The target is a PD(D/E)XK endonuclease domain-containing protein.

Target sequence: MSTYKVGRSGEHLAAYFLLQYFDEIFEPNPTARYDFLVMKDDIPYKIQVKTSESTYHHRNKELVRWDIKKRVNRIKKDYNENEVDIFAFCYLPYDQIEFQPNRNLTATWQKELDYIKEVNPRKSLERSITIINALKENDI

Starting nanobody, numbered sequentially along the chain: QVQLQESGGGLVQPGGSLRLSCAASGDLFDAIYEGWYRQSPGKQRELVATIDEGGNTFHVYSVKGRFTISRENAKNAWYLQMNSLKPEDTGVYYCHAEFSGGRHSWGQGTQVTVSS

The two are predicted to dock like this:
Amino acid sequence: MSTYKVGRSGEHLAAYFLLQYFDEIFEPNPTARYDFLVMKDDIPYKIQVKTSESTYHHRNKELVRWDIKKRVNRIKKDYNENEVDIFAFCYLPYDQIEFQPNRNLTATWQKELDYIKEVNPRKSLERSITIINALKENDI
Amino acid sequence: QVQLQESGGGLVQPGGSLRLSCAASGDLFDAIYEGWYRQSPGKQRELVATIDEGGNTFHVYSVKGRFTISRENAKNAWYLQMNSLKPEDTGVYYCHAEFSGGRHSWGQGTQVTVSS
Repeated sequence: MSTYKVGRSGEHLAAYFLLQYFDEIFEPNPTARYDFLVMKDDIPYKIQVKTSESTYHHRNKELVRWDIKKRVNRIKKDYNENEVDIFAFCYLPYDQIEFQPNRNLTATWQKELDYIKEVNPRKSLERSITIINALKENDI
Repeated sequence: QVQLQESGGGLVQPGGSLRLSCAASGDLFDAIYEGWYRQSPGKQRELVATIDEGGNTFHVYSVKGRFTISRENAKNAWYLQMNSLKPEDTGVYYCHAEFSGGRHSWGQGTQVTVSS
């Protein structure tokens, strides 16, 4: 599957779960630094989808890895907390997605393949929203 | 109905360590995460750290590298290891469980005082 189709497939999977929770979903202009803007109770959240279809082995474990950094002029750069609120980490071979808040993440995110089988996308989304909301209240 | 109880608070000198424990009575099966909040004098209660069933952790910047949340599923318990304590860590620490639909459970709080 082409890199474009892989990315679009992950975005559609994320949208499936986002539509079940959020009041509205918007796709931004192509130059935006996120894939979706979603609204719940008039509060906006910026969602970035990262999609993988492959694994690798490390220390007798089979792992999936996602690159959180974006590319700008062939240079990888981190997403800051204002550009993305929540990452959606998609592993296409299992039709699985795990949402995580964009707070204190490393440059890459990785999980054991057996862990990915057990992910509950809806719980991970609710957790992410609740953490982001709690942090926004602290900043006020 | 889940009831939470903290233990392990106390008085400690700067640079010292404490380990907070939370014991839950009841079923945590549908919890979306467990965590710790704190309330410093004159401030609102703030999130400190979370852990979910998959072992994903989050720590606020002010405690990252010094505090570590952990979970012991077999005991329905989670912990906050607090190292390199500072006077600004003084406050009441609450354990917390979050459930779908905005439901929560809170402990009664345990005092942590960091003073010379």

All structures and binding effects described here are computed, and none is measured.

## Candidate 1: T50→N

The predicted effect of T50→N, in the binder's CDR2, is strongly detrimental. Threonine rests against target I131, whereas the asparagine variant has no reliably modelled binding mode. Asparagine is more polar and lacks threonine's methyl group, but the contacts do not establish the cause. The starting design remains the incumbent.

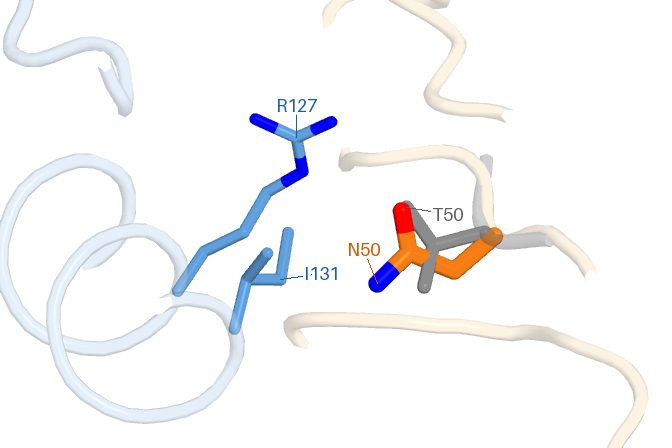
T50→N, laid onto the earlier design's pose near target R127 and I131, with the old side chain gray, the new one orange and target residues blue. Dashes in these pictures mark polar contacts in a single prediction; the text follows the consensus of the predictions, so the two can differ.

## Candidate 2: N56→D

Against the target, the CDR2 variant N56→D is predicted to perform far worse than the incumbent. Asparagine hydrogen-bonds to target K111 and Y115, and with aspartate the complex cannot be placed with confidence. The two side chains have nearly the same shape, which suggests that the site needs the neutral amide, able to donate as well as accept hydrogen bonds. N56 stays.

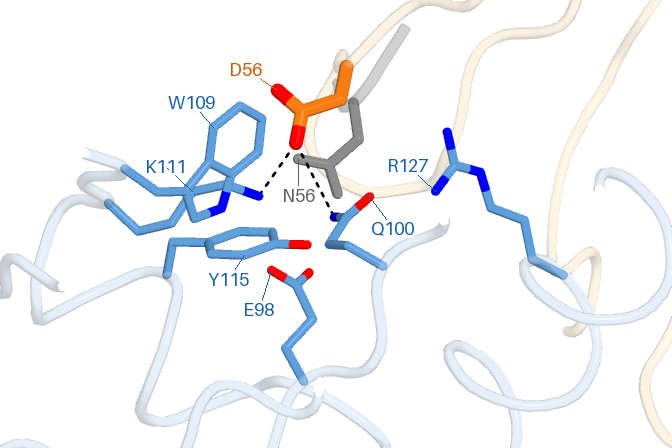
N56→D among target E98, Q100, W109, K111, Y115 and R127.

## Candidate 3: D52→V

Once D52→V is in CDR2, the expected affinity is much lower. Aspartate lies against target R127 and forms a salt bridge with it, while the valine variant yields no dependable pose. Leaving the arginine without this charged partner is a plausible cause. D52 is retained.

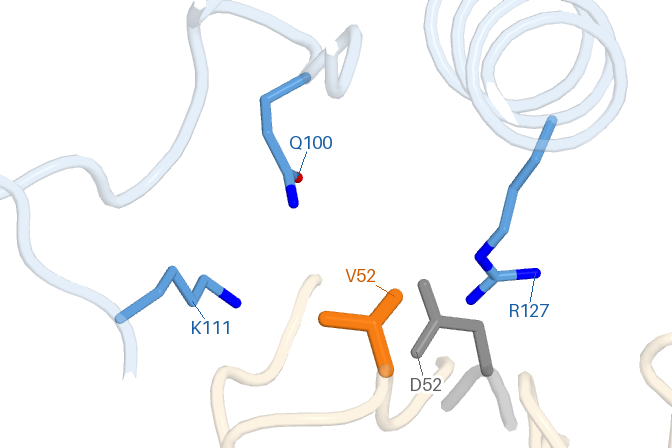
D52→V beside target Q100, K111 and R127.

## Candidate 4: G101→N

With G101→N introduced into CDR3, the modelled affinity falls sharply. Glycine hydrogen-bonds to target E126 through its backbone, and no convincing complex emerges after the replacement. The loop may depend on a conformation that glycine adopts more easily than other residues. The incumbent is unchanged.

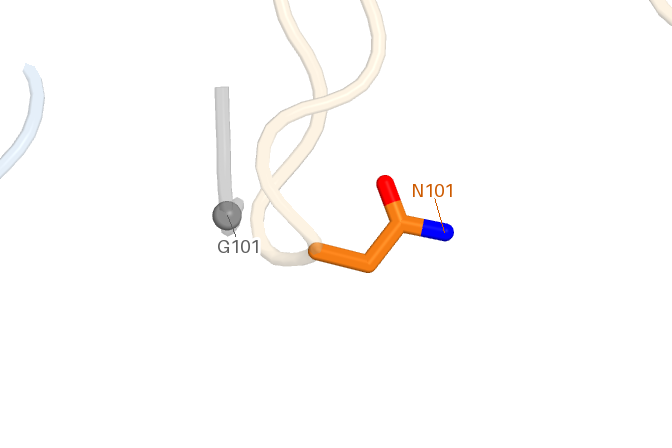
G101→N, laid onto the earlier design's pose, with no target residue close enough to be drawn.

## Candidate 5: Y33→F

Relative to the incumbent, Y33→F in CDR1 strengthens the predicted association. Both rings lie against R127 and T130 on a target helix. Elsewhere, binder L47 gains contact with target I131, and binder E98 loses its packing against target T130. Tyrosine's hydroxyl makes no evident hydrogen bond to the target, so removing it may let the surfaces settle together more comfortably. This candidate becomes the incumbent.

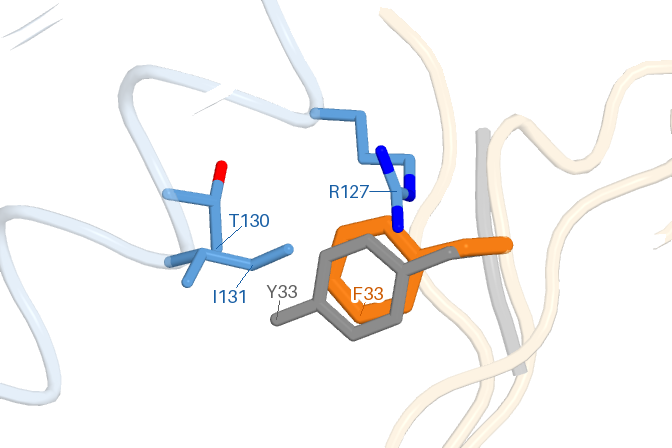
Y33→F against target R127, T130 and I131.

## Candidate 6: E98→H

The next candidate carries E98→H in the binder's CDR3 and is predicted to bind about as strongly as the incumbent. Glutamate only grazes target T130, while histidine packs against it and hydrogen-bonds to target E126. The backbone of binder G102 also reaches E126, but binder L47 loses target I131. The gains and the loss may offset one another, and the replacement is not kept.

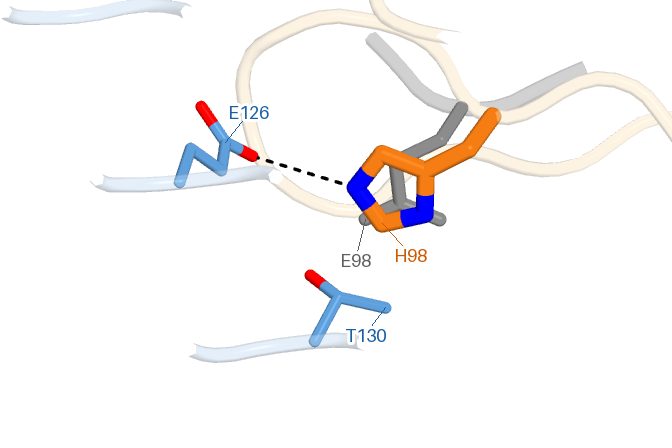
E98→H near target E126 and T130.

## Candidate 7: E53→D

The computed effect of E53→D, in CDR2, is neutral. Glutamate forms a salt bridge with target K123, which the shorter aspartate scarcely reaches. That bridge therefore seems to contribute little, as is common when water competes for both charges. The incumbent keeps E53.

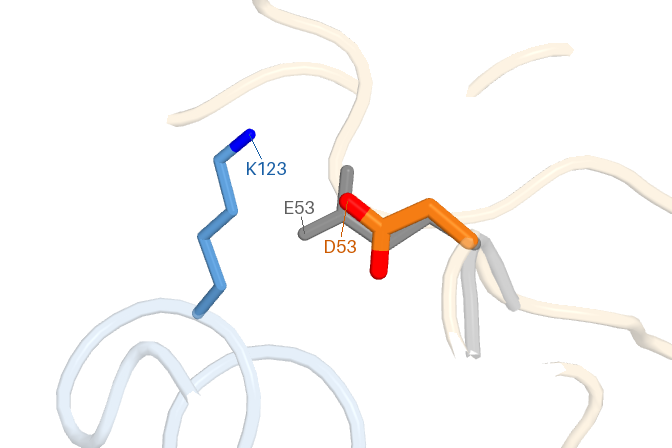
E53→D beside target K123.

## Candidate 8: N56→G

The N56→G variant is predicted to perform far worse against the target than the incumbent. The hydrogen bonds to target K111 and Y115 disappear, and glycine makes no lasting contact in their place. Together with the aspartate result, this points to a specific need for asparagine's amide. N56 again stays.

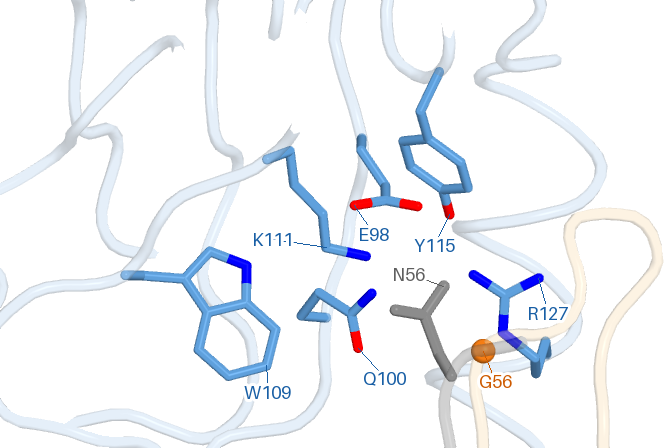
N56→G among target E98, Q100, W109, K111, Y115 and R127.

## Candidate 9: S100→L

Once CDR3 carries S100→L, the expected affinity is higher. Serine hydrogen-bonds to target E126, whereas leucine lies against target R122 and K123. Binder E98 also gains a hydrogen bond to target T130. Arginine and lysine have long hydrocarbon stems beneath their charged tips, and covering these probably repays the loss of serine's bond. The new incumbent carries F33 and L100.

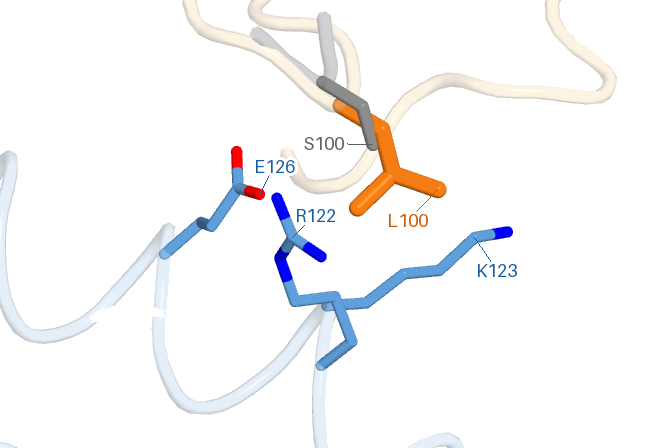
S100→L with target R122, K123 and E126.

## Candidate 10: I32→L

With I32→L introduced into CDR1, the predicted affinity falls. Isoleucine touches target K123, E126 and R127, and leucine keeps only the first two. Binder N56 also loses contact with target W109, and binder E98 loses its bond to target T130, although binder D52 moves away from the like charge of target E98. The altered branching may disturb the fit in this particular background. I32 is retained.

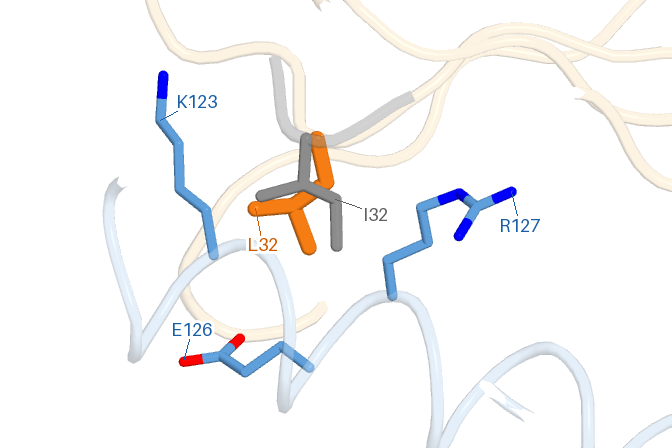
I32→L against target K123, E126 and R127.

## Candidate 11: F29→D

Relative to the incumbent, F29→D in CDR1 leaves the modelled association essentially unaltered. Either residue hydrogen-bonds to target K123 through its backbone, which probably explains why an aromatic ring can be exchanged for an acid with so little consequence. The replacement is not carried forward.

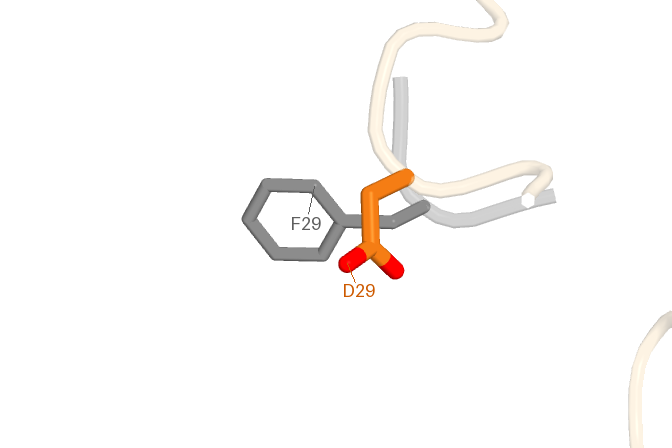
F29→D, with no target residue close enough to be drawn.

## Candidate 12: T50→N

Evaluated now alongside F33 and L100, T50→N gives a binder predicted to match the incumbent. Threonine here only brushes target R127 and I131, while asparagine hydrogen-bonds to the former and packs against the latter. Binder E98, however, approaches the like charge of target E126. The contrast with the first candidate suggests that the improved interface can accommodate a change the original could not. T50 stays.

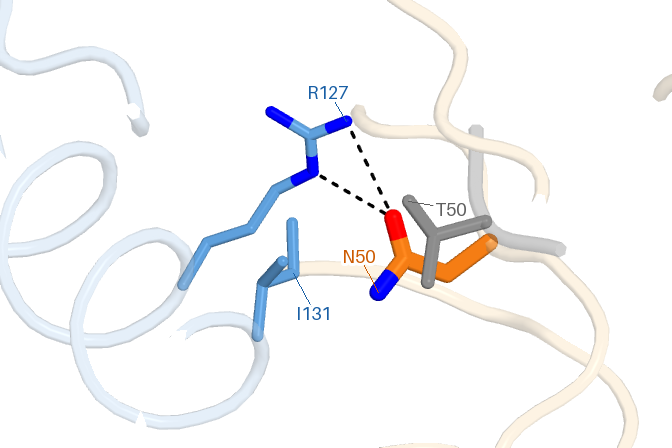
T50→N beside target R127 and I131.

## Candidate 13: F33→A

The predicted effect of F33→A is favorable. Alanine keeps the contact with target R127 and gives up the one with target T130. The backbone of binder G102 gains a hydrogen bond to target E126, while that of binder F29 loses its bond to target K123, and binder E98 nears the negative charge of E126. The progression from tyrosine through phenylalanine to alanine suggests that less bulk here lets CDR3 sit better against the helix. The incumbent now carries A33 and L100.

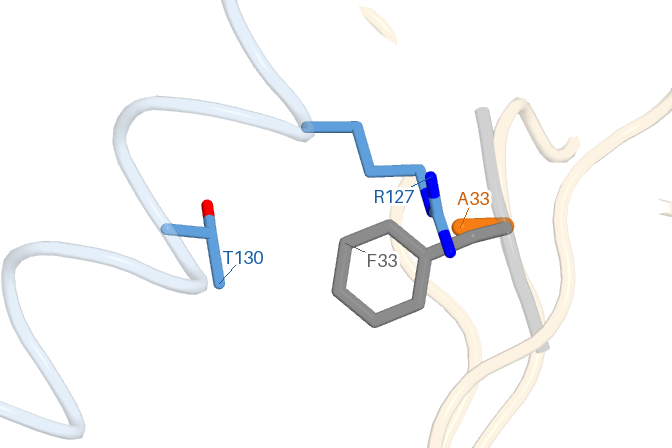
F33→A near target R127 and T130.

## Candidate 14: I32→L

Against the target, the I32→L variant of this new incumbent is predicted to perform on par with it. Isoleucine touches target K123 and E126, leucine touches K123 and R127, and binder T50 gains a backbone hydrogen bond to R127. The smaller neighbor at position 33 may give leucine room that it previously lacked. With no advantage to the replacement, I32 remains.

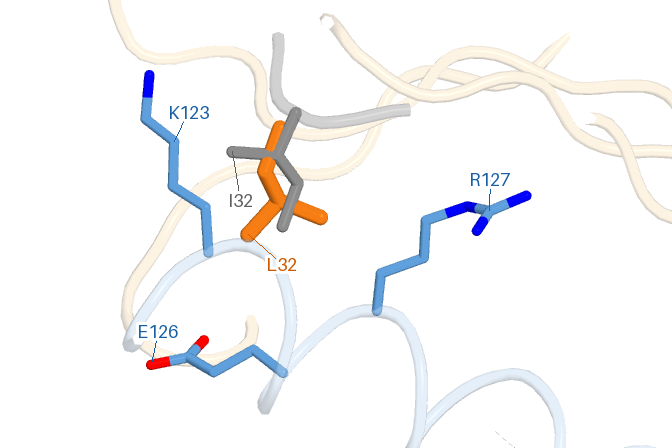
I32→L with target K123, E126 and R127.

## Candidate 15: D52→Y

Once D52→Y is in the sequence, the computed affinity is much lower. Tyrosine still touches target R127, hydrogen-bonds to target Q100 and removes the like-charge pairing with target E98, but it forfeits the salt bridge to R127. Nearby, binder E53 loses its bridge to target K123, and binder N56 loses its contact with target W109 and its backbone bond to R127. As with valine, the missing charge is a likely cause, perhaps compounded by the ring's bulk. D52 is kept.

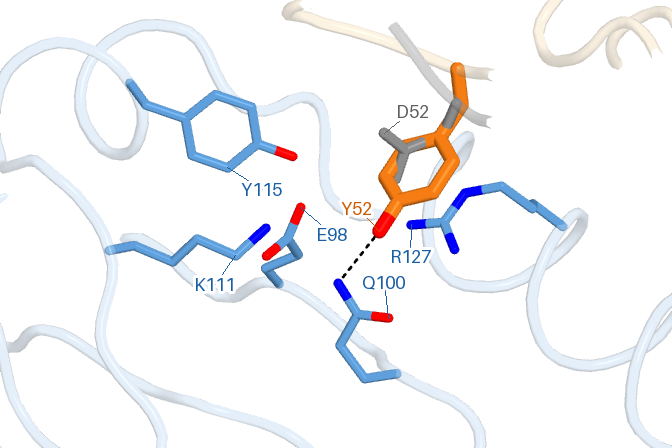
D52→Y among target E98, Q100, K111, Y115 and R127.

## Candidate 16: F58→E

With F58→E introduced into CDR2, the expected affinity falls. Phenylalanine spans R103 and N104 in a target loop and I131 and L135 on the helix. Glutamate keeps R103 and I131 and forms a salt bridge with R103, but loses the other two. The backbone bond of binder H59 shifts from N104 to R103, while binder L47 and N56 lose target I131 and W109, respectively. The new bridge seems a poor substitute for a ring covering this partly hydrophobic patch, and F58 stays.

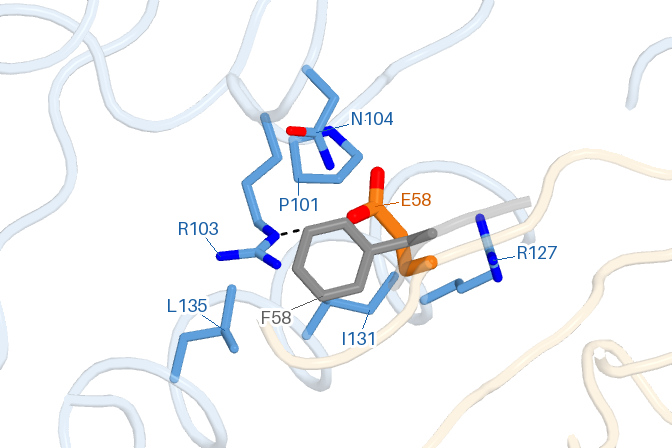
F58→E near target P101, R103, N104, R127, I131 and L135.

## Candidate 17: T50→N

Relative to the incumbent with A33 and L100, T50→N does not appreciably alter the predicted association. Both residues pack against target I131, and asparagine adds a hydrogen bond to target R127. The bond may only repay the cost of stripping water from the amide. The incumbent stands.

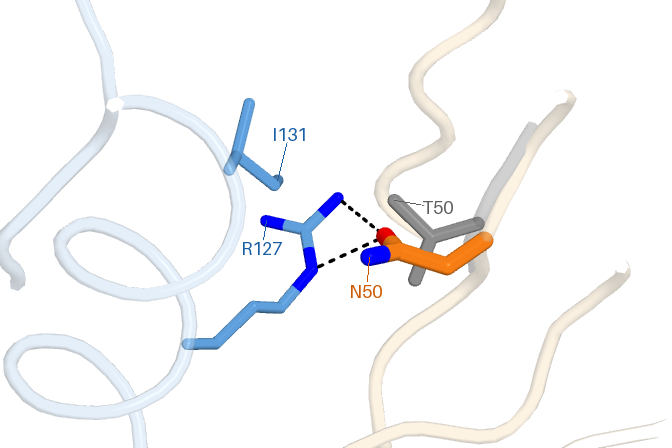
T50→N against target R127 and I131.

## The resulting design and the target's preferences

The best design differs from the start by Y33→A, reached through phenylalanine, and S100→L. Its interface is modelled with confidence, and it is predicted to bind far better than the starting nanobody.

Final sequence: QVQLQESGGGLVQPGGSLRLSCAASGDLFDAIAEGWYRQSPGKQRELVATIDEGGNTFHVYSVKGRFTISRENAKNAWYLQMNSLKPEDTGVYYCHAEFLGGRHSWGQGTQVTVSS

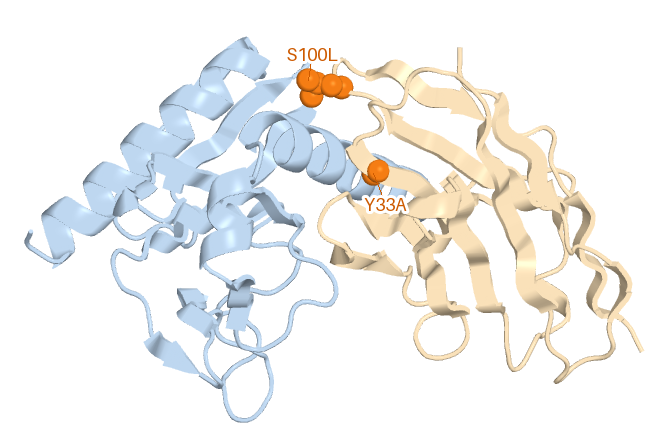
The whole final complex, with the target pale blue, the binder pale orange and the side chains that differ from the start as orange spheres.

The predictions favor a binder anchored by three CDR2 residues: an aspartate at 52 paired with target R127, an asparagine at 56 bonded to target K111 and Y115, and a hydrophobic ring at 58 over target I131 and L135. Along the same helix, they favor a small side chain at binder position 33, a nonpolar one at 100 against target R122 and K123, and glycine at 101, whose backbone meets target E126. Binder positions 29, 53 and 98 tolerate the replacements tried, whereas tolerance at 32 and 50 depends on the surrounding sequence, making isoleucine and threonine the safer choices. The changes to avoid are removing the charge at 52, losing the amide at 56, trading the ring at 58 for an acid, and giving up the glycine at 101.